A nanobody against the chaperone NapD

Target, NapD from Alphaproteobacteria: MSISSLVMHVRPEAIDAVTVALGEFEGVELHAVTEDSRLVVTVDQPDNRKASDTLTRLQGLSGVLNASLIYNYFEPDTDAKEEGDDSL

Starting nanobody: QVQLVESGGGLVQSGDSLRLSCTASGRLSDYLAMGWYRQAPGKRRELVADIDINGGTLYADSVKGRFTISRDNTKDTVYLQMNSLKPEDTAVYYCNALARSDYKEYWGKGTQVTVSS

The two are predicted to dock like this:
């Protein structure tokens, strides 16, 4: 399970088109569009590889200046917590 | 309540350098991204540089190679180092921040940068 939070910068004239395009992506949700053309987006995918593939496709949308990974939560299907790092 | 305080603006000559500072209330980890925008008289406000919470950067084409955005989490401050300034860089420079808590953008009051020939 991989949940990523992104901030996308989009050209102002492309916001409507990008917003529509985001609706075509499985596991992608738009949370906010700001006055200065930042979009707050989450990517919920089965694993980090699919999340990375999705991020790459979002970065390639016409009018997207960048898509910054802000936060990523990843939980593997198998819990190996016993030998997980407890260090700070 | 988000507060952003800019400093470092002034009058300089073409070719000079300036460093702008923006100190944010709370901690920089409270903001998903921070950046600098500028507005010259009669023009629309435009992005100059942006830095996200993890240090990823974005620059306007007109300033690439001359301007550097950076952050110091220990001082809760974002900097814009402006080198090789040109008269075209004359504008009011605004600090901007995207708050994590409400996904809203907040603005400083701006600092004037004037570059004479």
């Amino acid at each position: 399970m991989s949940i990523s939070s992104l901030v996308m910068h989009v050209r102002p004239e492309a916001i409507d088109a990008v917003t529509v395009a985001l609706g075509e992506f499985e596991g992608v949700e738009l949370h906010a569009v700001t006055e200065d053309s930042r979009l707050v987006v989450t990517v919920d995918q089965p694993d980090n590889r699919k999340a990375s593939d999705t991020l790459t496709r979002l970065q390639g949308l016409s009018g997207v200046l960048n898509a910054s990974l802000i936060y990523n939560y990843f939980e593997p299907d198998t819990d190996a917590k016993e030998e997980g790092d407890d260090s700070l | 309540q988000v507060q952003l305080v800019e400093s470092g603006g002034g009058l300089v000559q073409s070719g000079d350098s300036l460093r702008l500072s923006c100190t944010a209330s709370g901690r920089l980890s409270d903001y998903l991204a921070m950046g600098w925008y500028r507005q010259a008289p009669g023009k629309r406000r435009e992005l100059v540089a942006d830095i996200d919470i993890n240090g990823g950067t974005l620059y306007a084409d007109s300033v690439k190679g001359r301007f550097t955005i950076s952050r110091d989490n220990t001082k809760d401050t974002v900097y814009l180092q402006m080198n090789s300034l040109k008269p075209e860089d004359t504008a009011v420079y605004y600090c901007n921040a995207l708050a994590r808590s409400d996904y809203k953008e907040y603005w400083g009051k701006g600092t004037q940068v004037t570059v004479s020939s």

The site is mainly a face of NapD's strands. It includes nonpolar Val7, Ala32, Val40 and Ile70, along with His9, Arg38, Ser68 and Tyr71, and is edged by an acidic loop bearing Glu35 and Asp36. Numbering is sequential along each chain and follows no antibody scheme. All structures and binding outcomes here are predicted by a model, and none is measured.

The first step is D50T, in the nanobody's CDR2. The starting design, which is the current lead, cannot be placed reliably on NapD, so Asp50 has no known partners. The predicted verdict is impaired binding. Threonine trades a negative charge for a branched, neutral side chain, but the variant's placement is also uncertain, leaving the cause open.

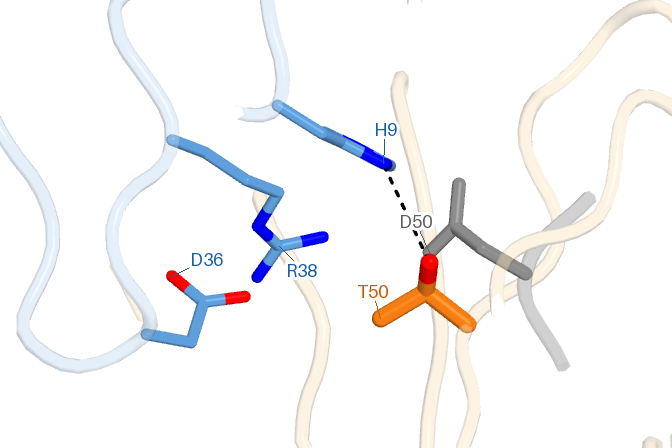
D50T near target His9, Asp36 and Arg38, with the old side chain gray, the new one orange and target residues blue. Each close-up shows one of several predicted models, with close polar atoms joined by dashes; some don't hold up in repeat predictions, and the text doesn't count them.

Next, D52G removes another CDR2 aspartate whose contacts are unresolved. Following this substitution, the complex shows weaker predicted binding. Glycine may loosen the loop, though there is no dependable structure to confirm it.

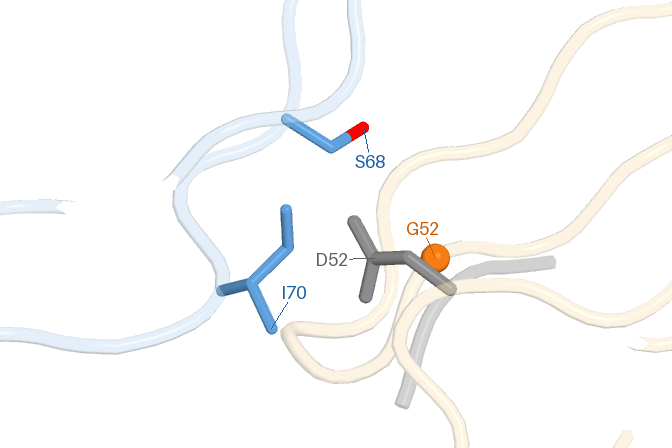
D52G near target Ser68 and Ile70.

L58V+S101L shortens a CDR2 leucine and makes a CDR3 serine hydrophobic, neither having established partners. The variant probably binds worse, according to the model. No settled pose emerges, and the two effects cannot be separated.

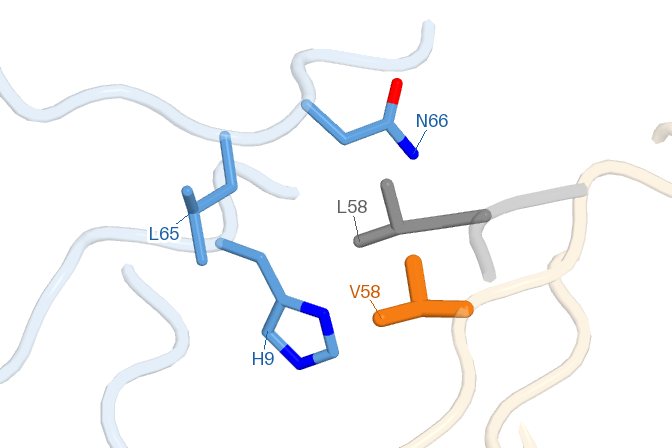
L58V near target His9, Leu65 and Asn66.

D50N keeps the shape of the still unplaced Asp50 while removing its charge. The predicted outcome is a decline. Contacts remain unknown, but so conservative a change suggests that the charge itself is useful.

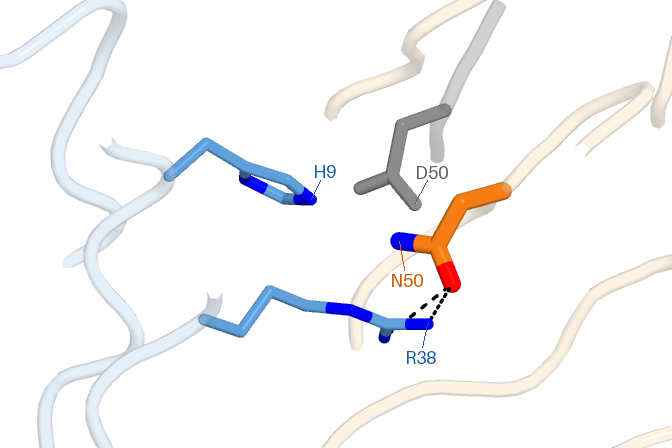
D50N near target His9 and Arg38.

E105D shortens a CDR3 glutamate with no assignable contacts. Here the prediction is that the nanobody binds worse. The pose stays uncertain, and a shorter acid appears to offer no advantage.

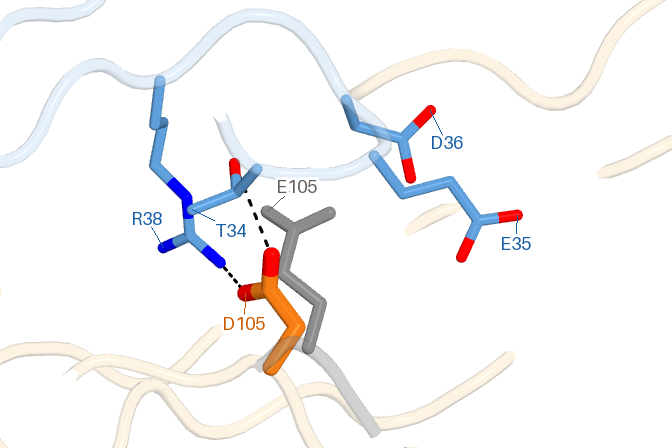
E105D near target Thr34, Glu35, Asp36 and Arg38.

D50S+A97I pairs a small hydroxyl in CDR2 with a bulkier residue in CDR3, both at positions with undetermined contacts. The computed verdict is impaired binding, again without a trustworthy pose. This agrees with the other losses of Asp50, although Ile97 could be responsible.

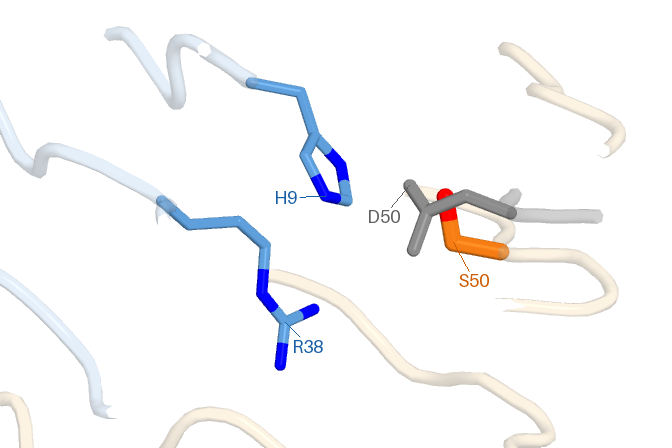
D50S near target His9 and Arg38.

N96L replaces a CDR3 amide, its partners unknown, with a hydrocarbon of similar size. The modelled complex shows weaker binding. Leucine cannot form side-chain hydrogen bonds, which may matter, but no reliable contacts support that reading.

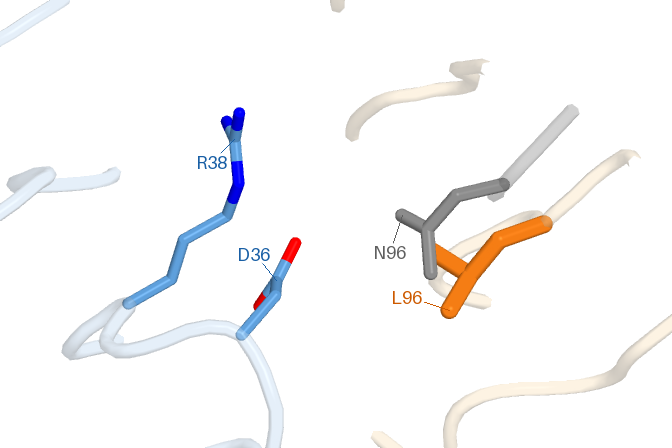
N96L near target Asp36 and Arg38.

N54V makes a CDR2 asparagine nonpolar, also without known contacts to go on. The variant is expected to bind worse. Its position on NapD is unresolved, so the loss could reflect either the missing amide or an altered loop.

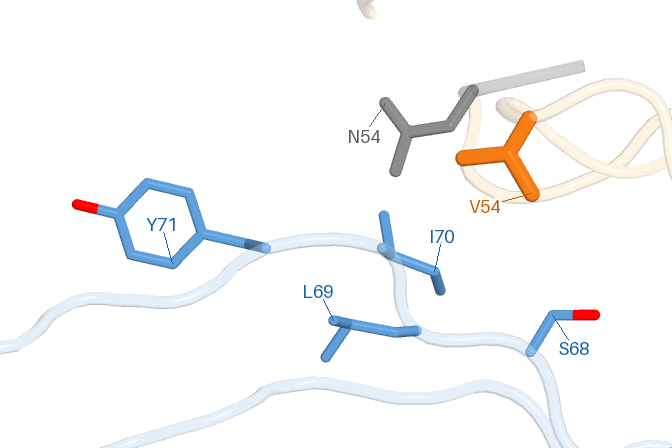
N54V near target Ser68, Leu69, Ile70 and Tyr71.

E105S exchanges Glu105, whose partners remain undefined, for a small neutral residue. The predicted outcome is an improvement, and the variant becomes the current lead. It has a credible pose, with Ser105 hydrogen-bonded to NapD's Asp36. Glutamate or aspartate here would probably repel that acidic loop, whereas serine can donate a hydrogen bond to it.

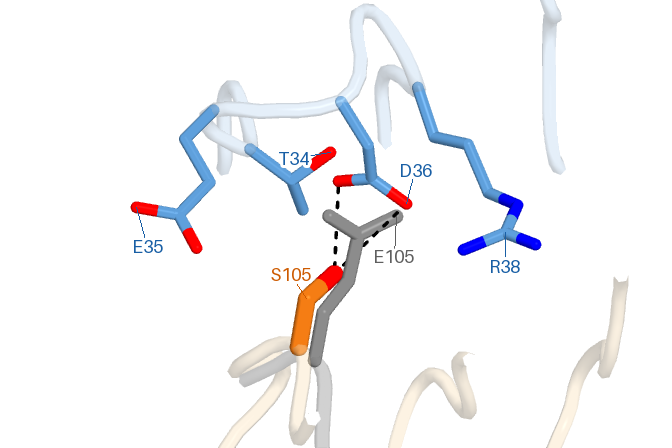
E105S near target Thr34, Glu35, Asp36 and Arg38.

L98G removes a CDR3 side chain that rests against the target's Val7, Arg38 and Val40. The prediction is much worse binding. The pose is no longer dependable, suggesting that Leu98 anchors the nanobody by covering the valines and the hydrocarbon stem of the arginine.

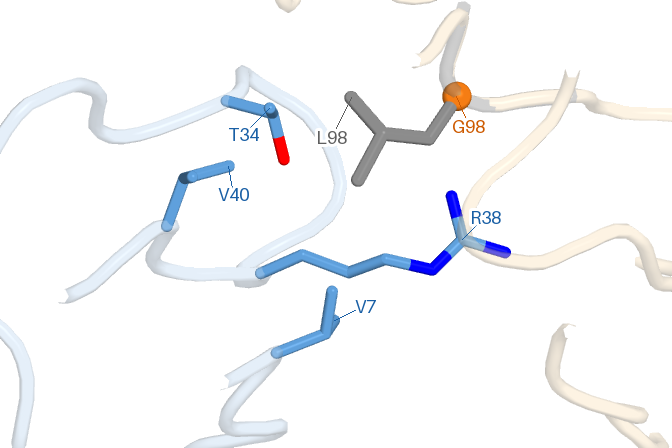
L98G overlaid on the lead's pose, with target Val7, Thr34, Arg38 and Val40.

A33Y enlarges a CDR1 alanine that touches NapD's Arg38. The predicted verdict is severely impaired binding. The model cannot place the variant with confidence, perhaps because a broad, rigid ring does not fit beside the arginine.

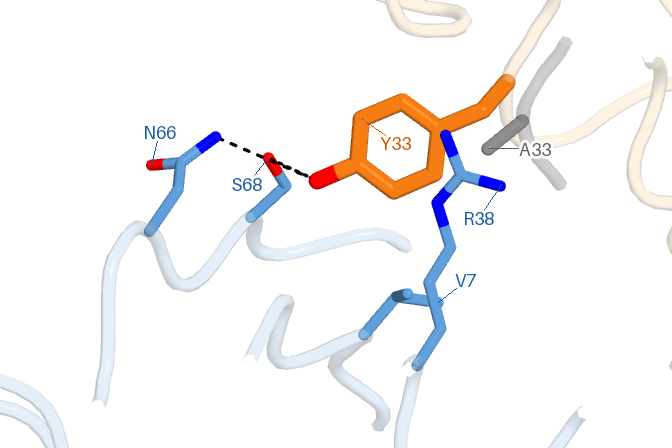
A33Y near target Val7, Arg38, Asn66 and Ser68.

R100S trims a CDR3 arginine that only grazes the target's Tyr71. Following the substitution, predicted binding is essentially unchanged, and the current lead stands. Serine makes no lasting contact with NapD, so the arginine seems to contribute little.

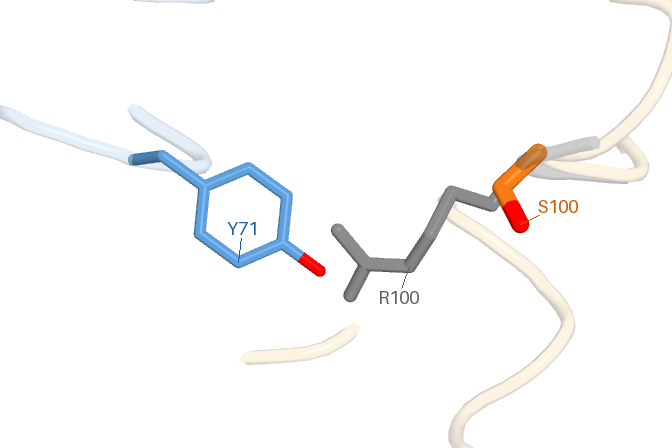
R100S near target Tyr71.

L58Y puts an aromatic ring where the nanobody's Leu58 lies against the target's His9 and Leu65. The variant probably binds far worse, by the model's estimate. It loses the defined pose, possibly because tyrosine crowds a spot that leucine already fills.

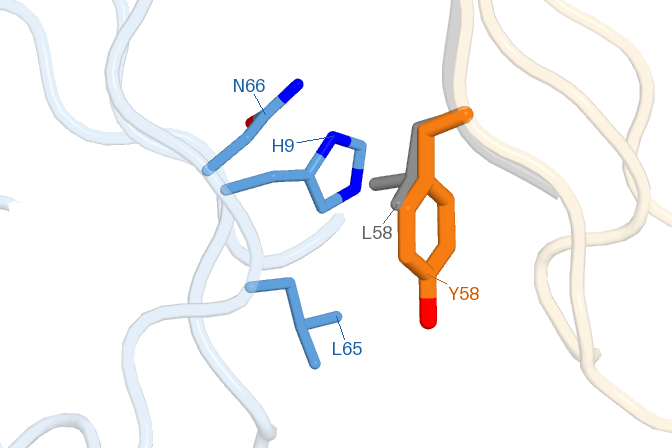
L58Y overlaid on the lead's pose, with target His9, Leu65 and Asn66.

A33D+S105Y changes both the alanine touching NapD's Arg38 and the serine bonded to its Asp36. The computed outcome is a steep decline, with no reliable pose. Tyrosine may be too large to reproduce the serine's bond, or aspartate may sit poorly at position 33, and neither is tested alone.

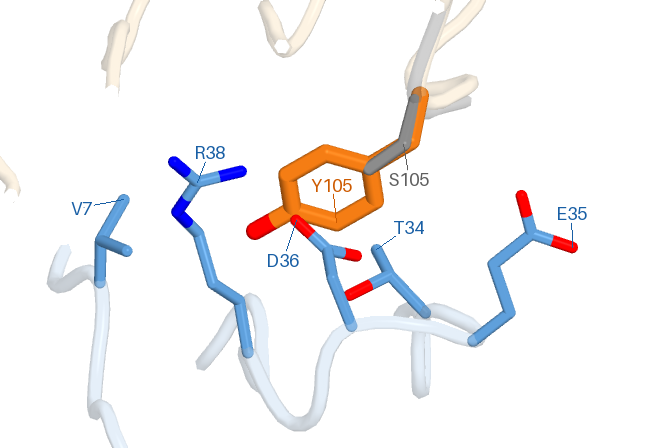
S105Y overlaid on the lead's pose, with target Val7, Thr34, Glu35, Asp36 and Arg38.

Y103L replaces a CDR3 tyrosine that contacts the target's His31, Ala32 and Val40. This time the nanobody is predicted to bind better, and the substitution joins E105S in the current lead. Leu103 keeps Ala32 and Val40 but gives up His31. A compact aliphatic side chain may suit this small nonpolar patch better, though the contacts alone do not explain the gain.

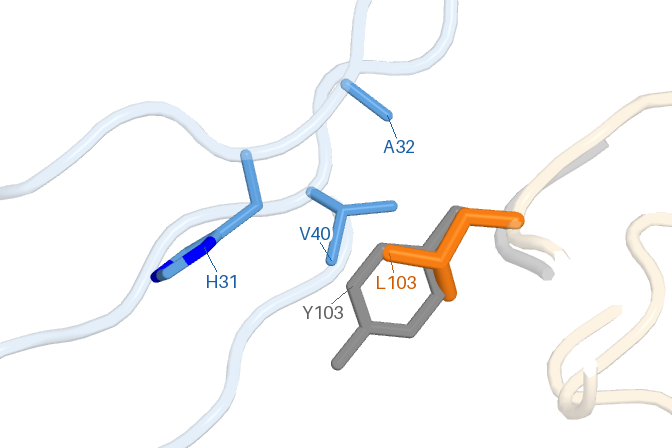
Y103L near target His31, Ala32 and Val40.

A33E places a long, acidic side chain where alanine touches NapD's Arg38. The predicted verdict is improved binding, and it is carried forward. Glu33 forms a salt bridge with Arg38, hydrogen-bonds to His9 and lies against Val7 and His9. Elsewhere, the nanobody's Tyr37 loses hydrogen bonds to His9 and the Asp36 backbone, and its Asp52 loses one to Ser68. The charge pairing apparently outweighs these losses. Glutamate is slimmer than tyrosine and reaches farther than aspartate, which may explain its fit.

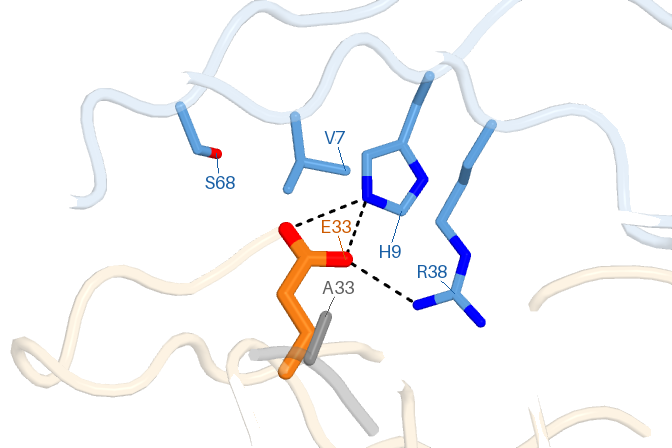
A33E near target Val7, His9, Arg38 and Ser68.

L32F enlarges a CDR1 leucine that just brushes the target's Val7 and Ile70. The complex shows about the same predicted binding, so the current lead keeps leucine. Phenylalanine sits more firmly on both residues, but that closer contact seems insufficient by itself.

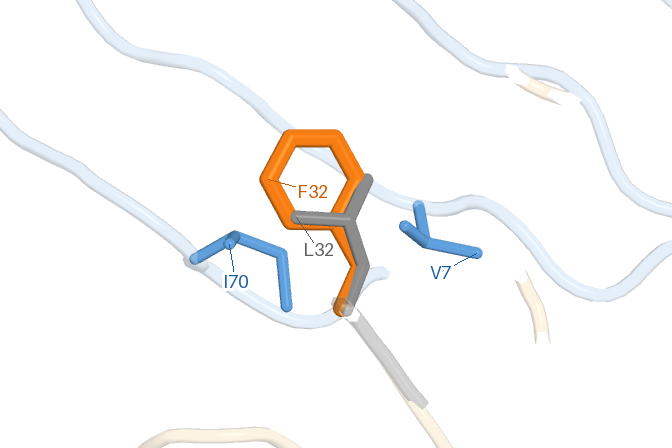
L32F near target Val7 and Ile70.

L98D introduces a charge where the nanobody's Leu98 now rests on NapD's Val7 and Arg38. The variant is expected to bind far worse, and its placement becomes uncertain. Despite the nearby arginine, the position appears to need nonpolar bulk, which neither aspartate nor glycine supplies.

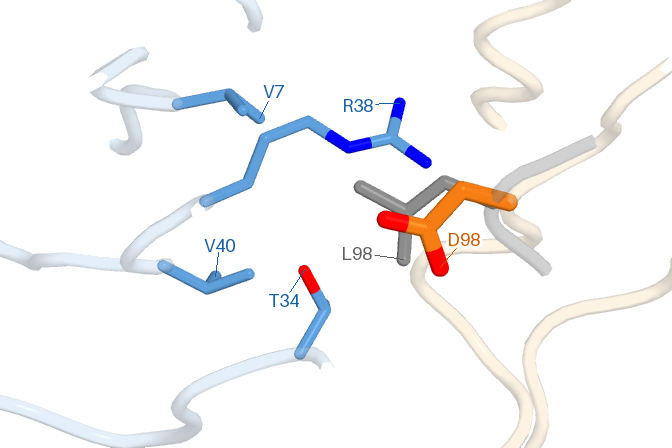
L98D overlaid on the lead's pose, with target Val7, Thr34, Arg38 and Val40.

L32W+R100E changes the leucine lightly touching the target's Val7 and Ile70, and an arginine that now has no steady contact. The predicted outcome is an improvement, and both substitutions are kept. Trp32 spreads across Val7, Val40, Ile70 and Tyr71, while Glu100 hydrogen-bonds to Tyr71. The indole covers more nonpolar surface than phenylalanine, and glutamate makes a bond that serine does not. Either or both could account for the gain.

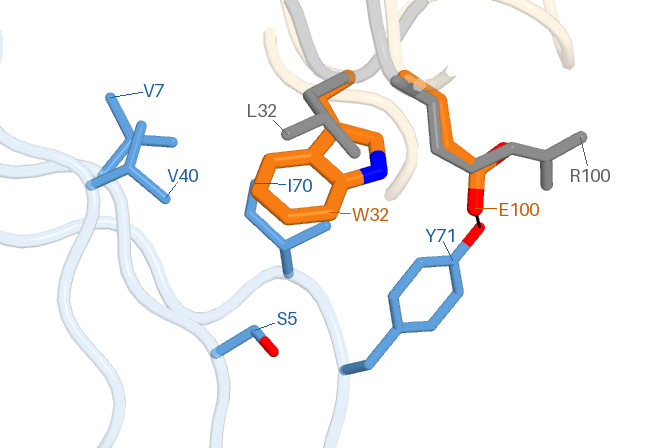
L32W+R100E near target Ser5, Val7, Val40, Ile70 and Tyr71.

The best design overall is therefore L32W+A33E+R100E+Y103L+E105S. It has a confidently modelled interface and is predicted to bind far better than the start.

Final nanobody: QVQLVESGGGLVQSGDSLRLSCTASGRLSDYWEMGWYRQAPGKRRELVADIDINGGTLYADSVKGRFTISRDNTKDTVYLQMNSLKPEDTAVYYCNALAESDLKSYWGKGTQVTVSS

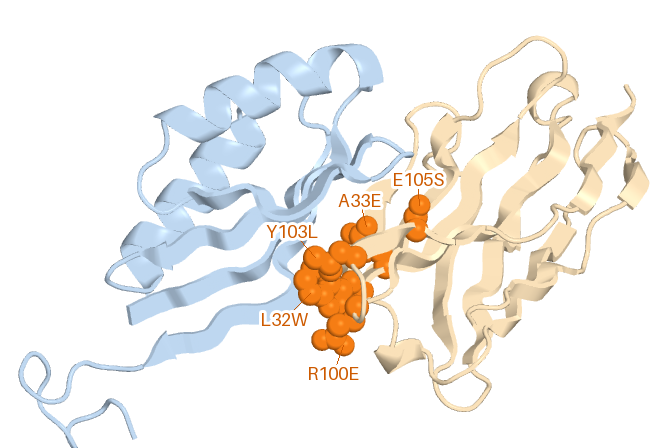
The final complex, with NapD pale blue, the nanobody pale orange and side chains that differ from the start as orange spheres.

The predictions favor a binder that covers NapD's nonpolar strand face. Leu98 over Val7 appears central, with a compact Leu103 on Ala32 and Val40, and Leu58 against His9 and Asn66. A broad Trp32 reaching toward Ile70 and a Glu100 bonded to Tyr71 are supported as a pair.

Around that core, they favor matched polar groups. The binder's Glu33 and Asp50 both form salt bridges with NapD's Arg38, which may explain why every variant lacking Asp50 is predicted to bind worse, and Glu33 also bonds to His9 and Ser68. The acidic loop suits neutral donors, with Ser105 bonding to Asp36, Asn96 to Asp36 and Arg38, and framework Trp107 to Glu35. The binder's Asn54 bonds to the backbone of Leu69 and Ile70.

The predictions argue against an acid at binder position 105, tyrosine at 33 or 58, glycine at 52, glycine or aspartate at 98, a neutral residue at 50, and nonpolar replacements for the amides at 54 and 96. The evidence at 50, 52, 54 and 96 is the least certain, because those steps lack a reliable pose.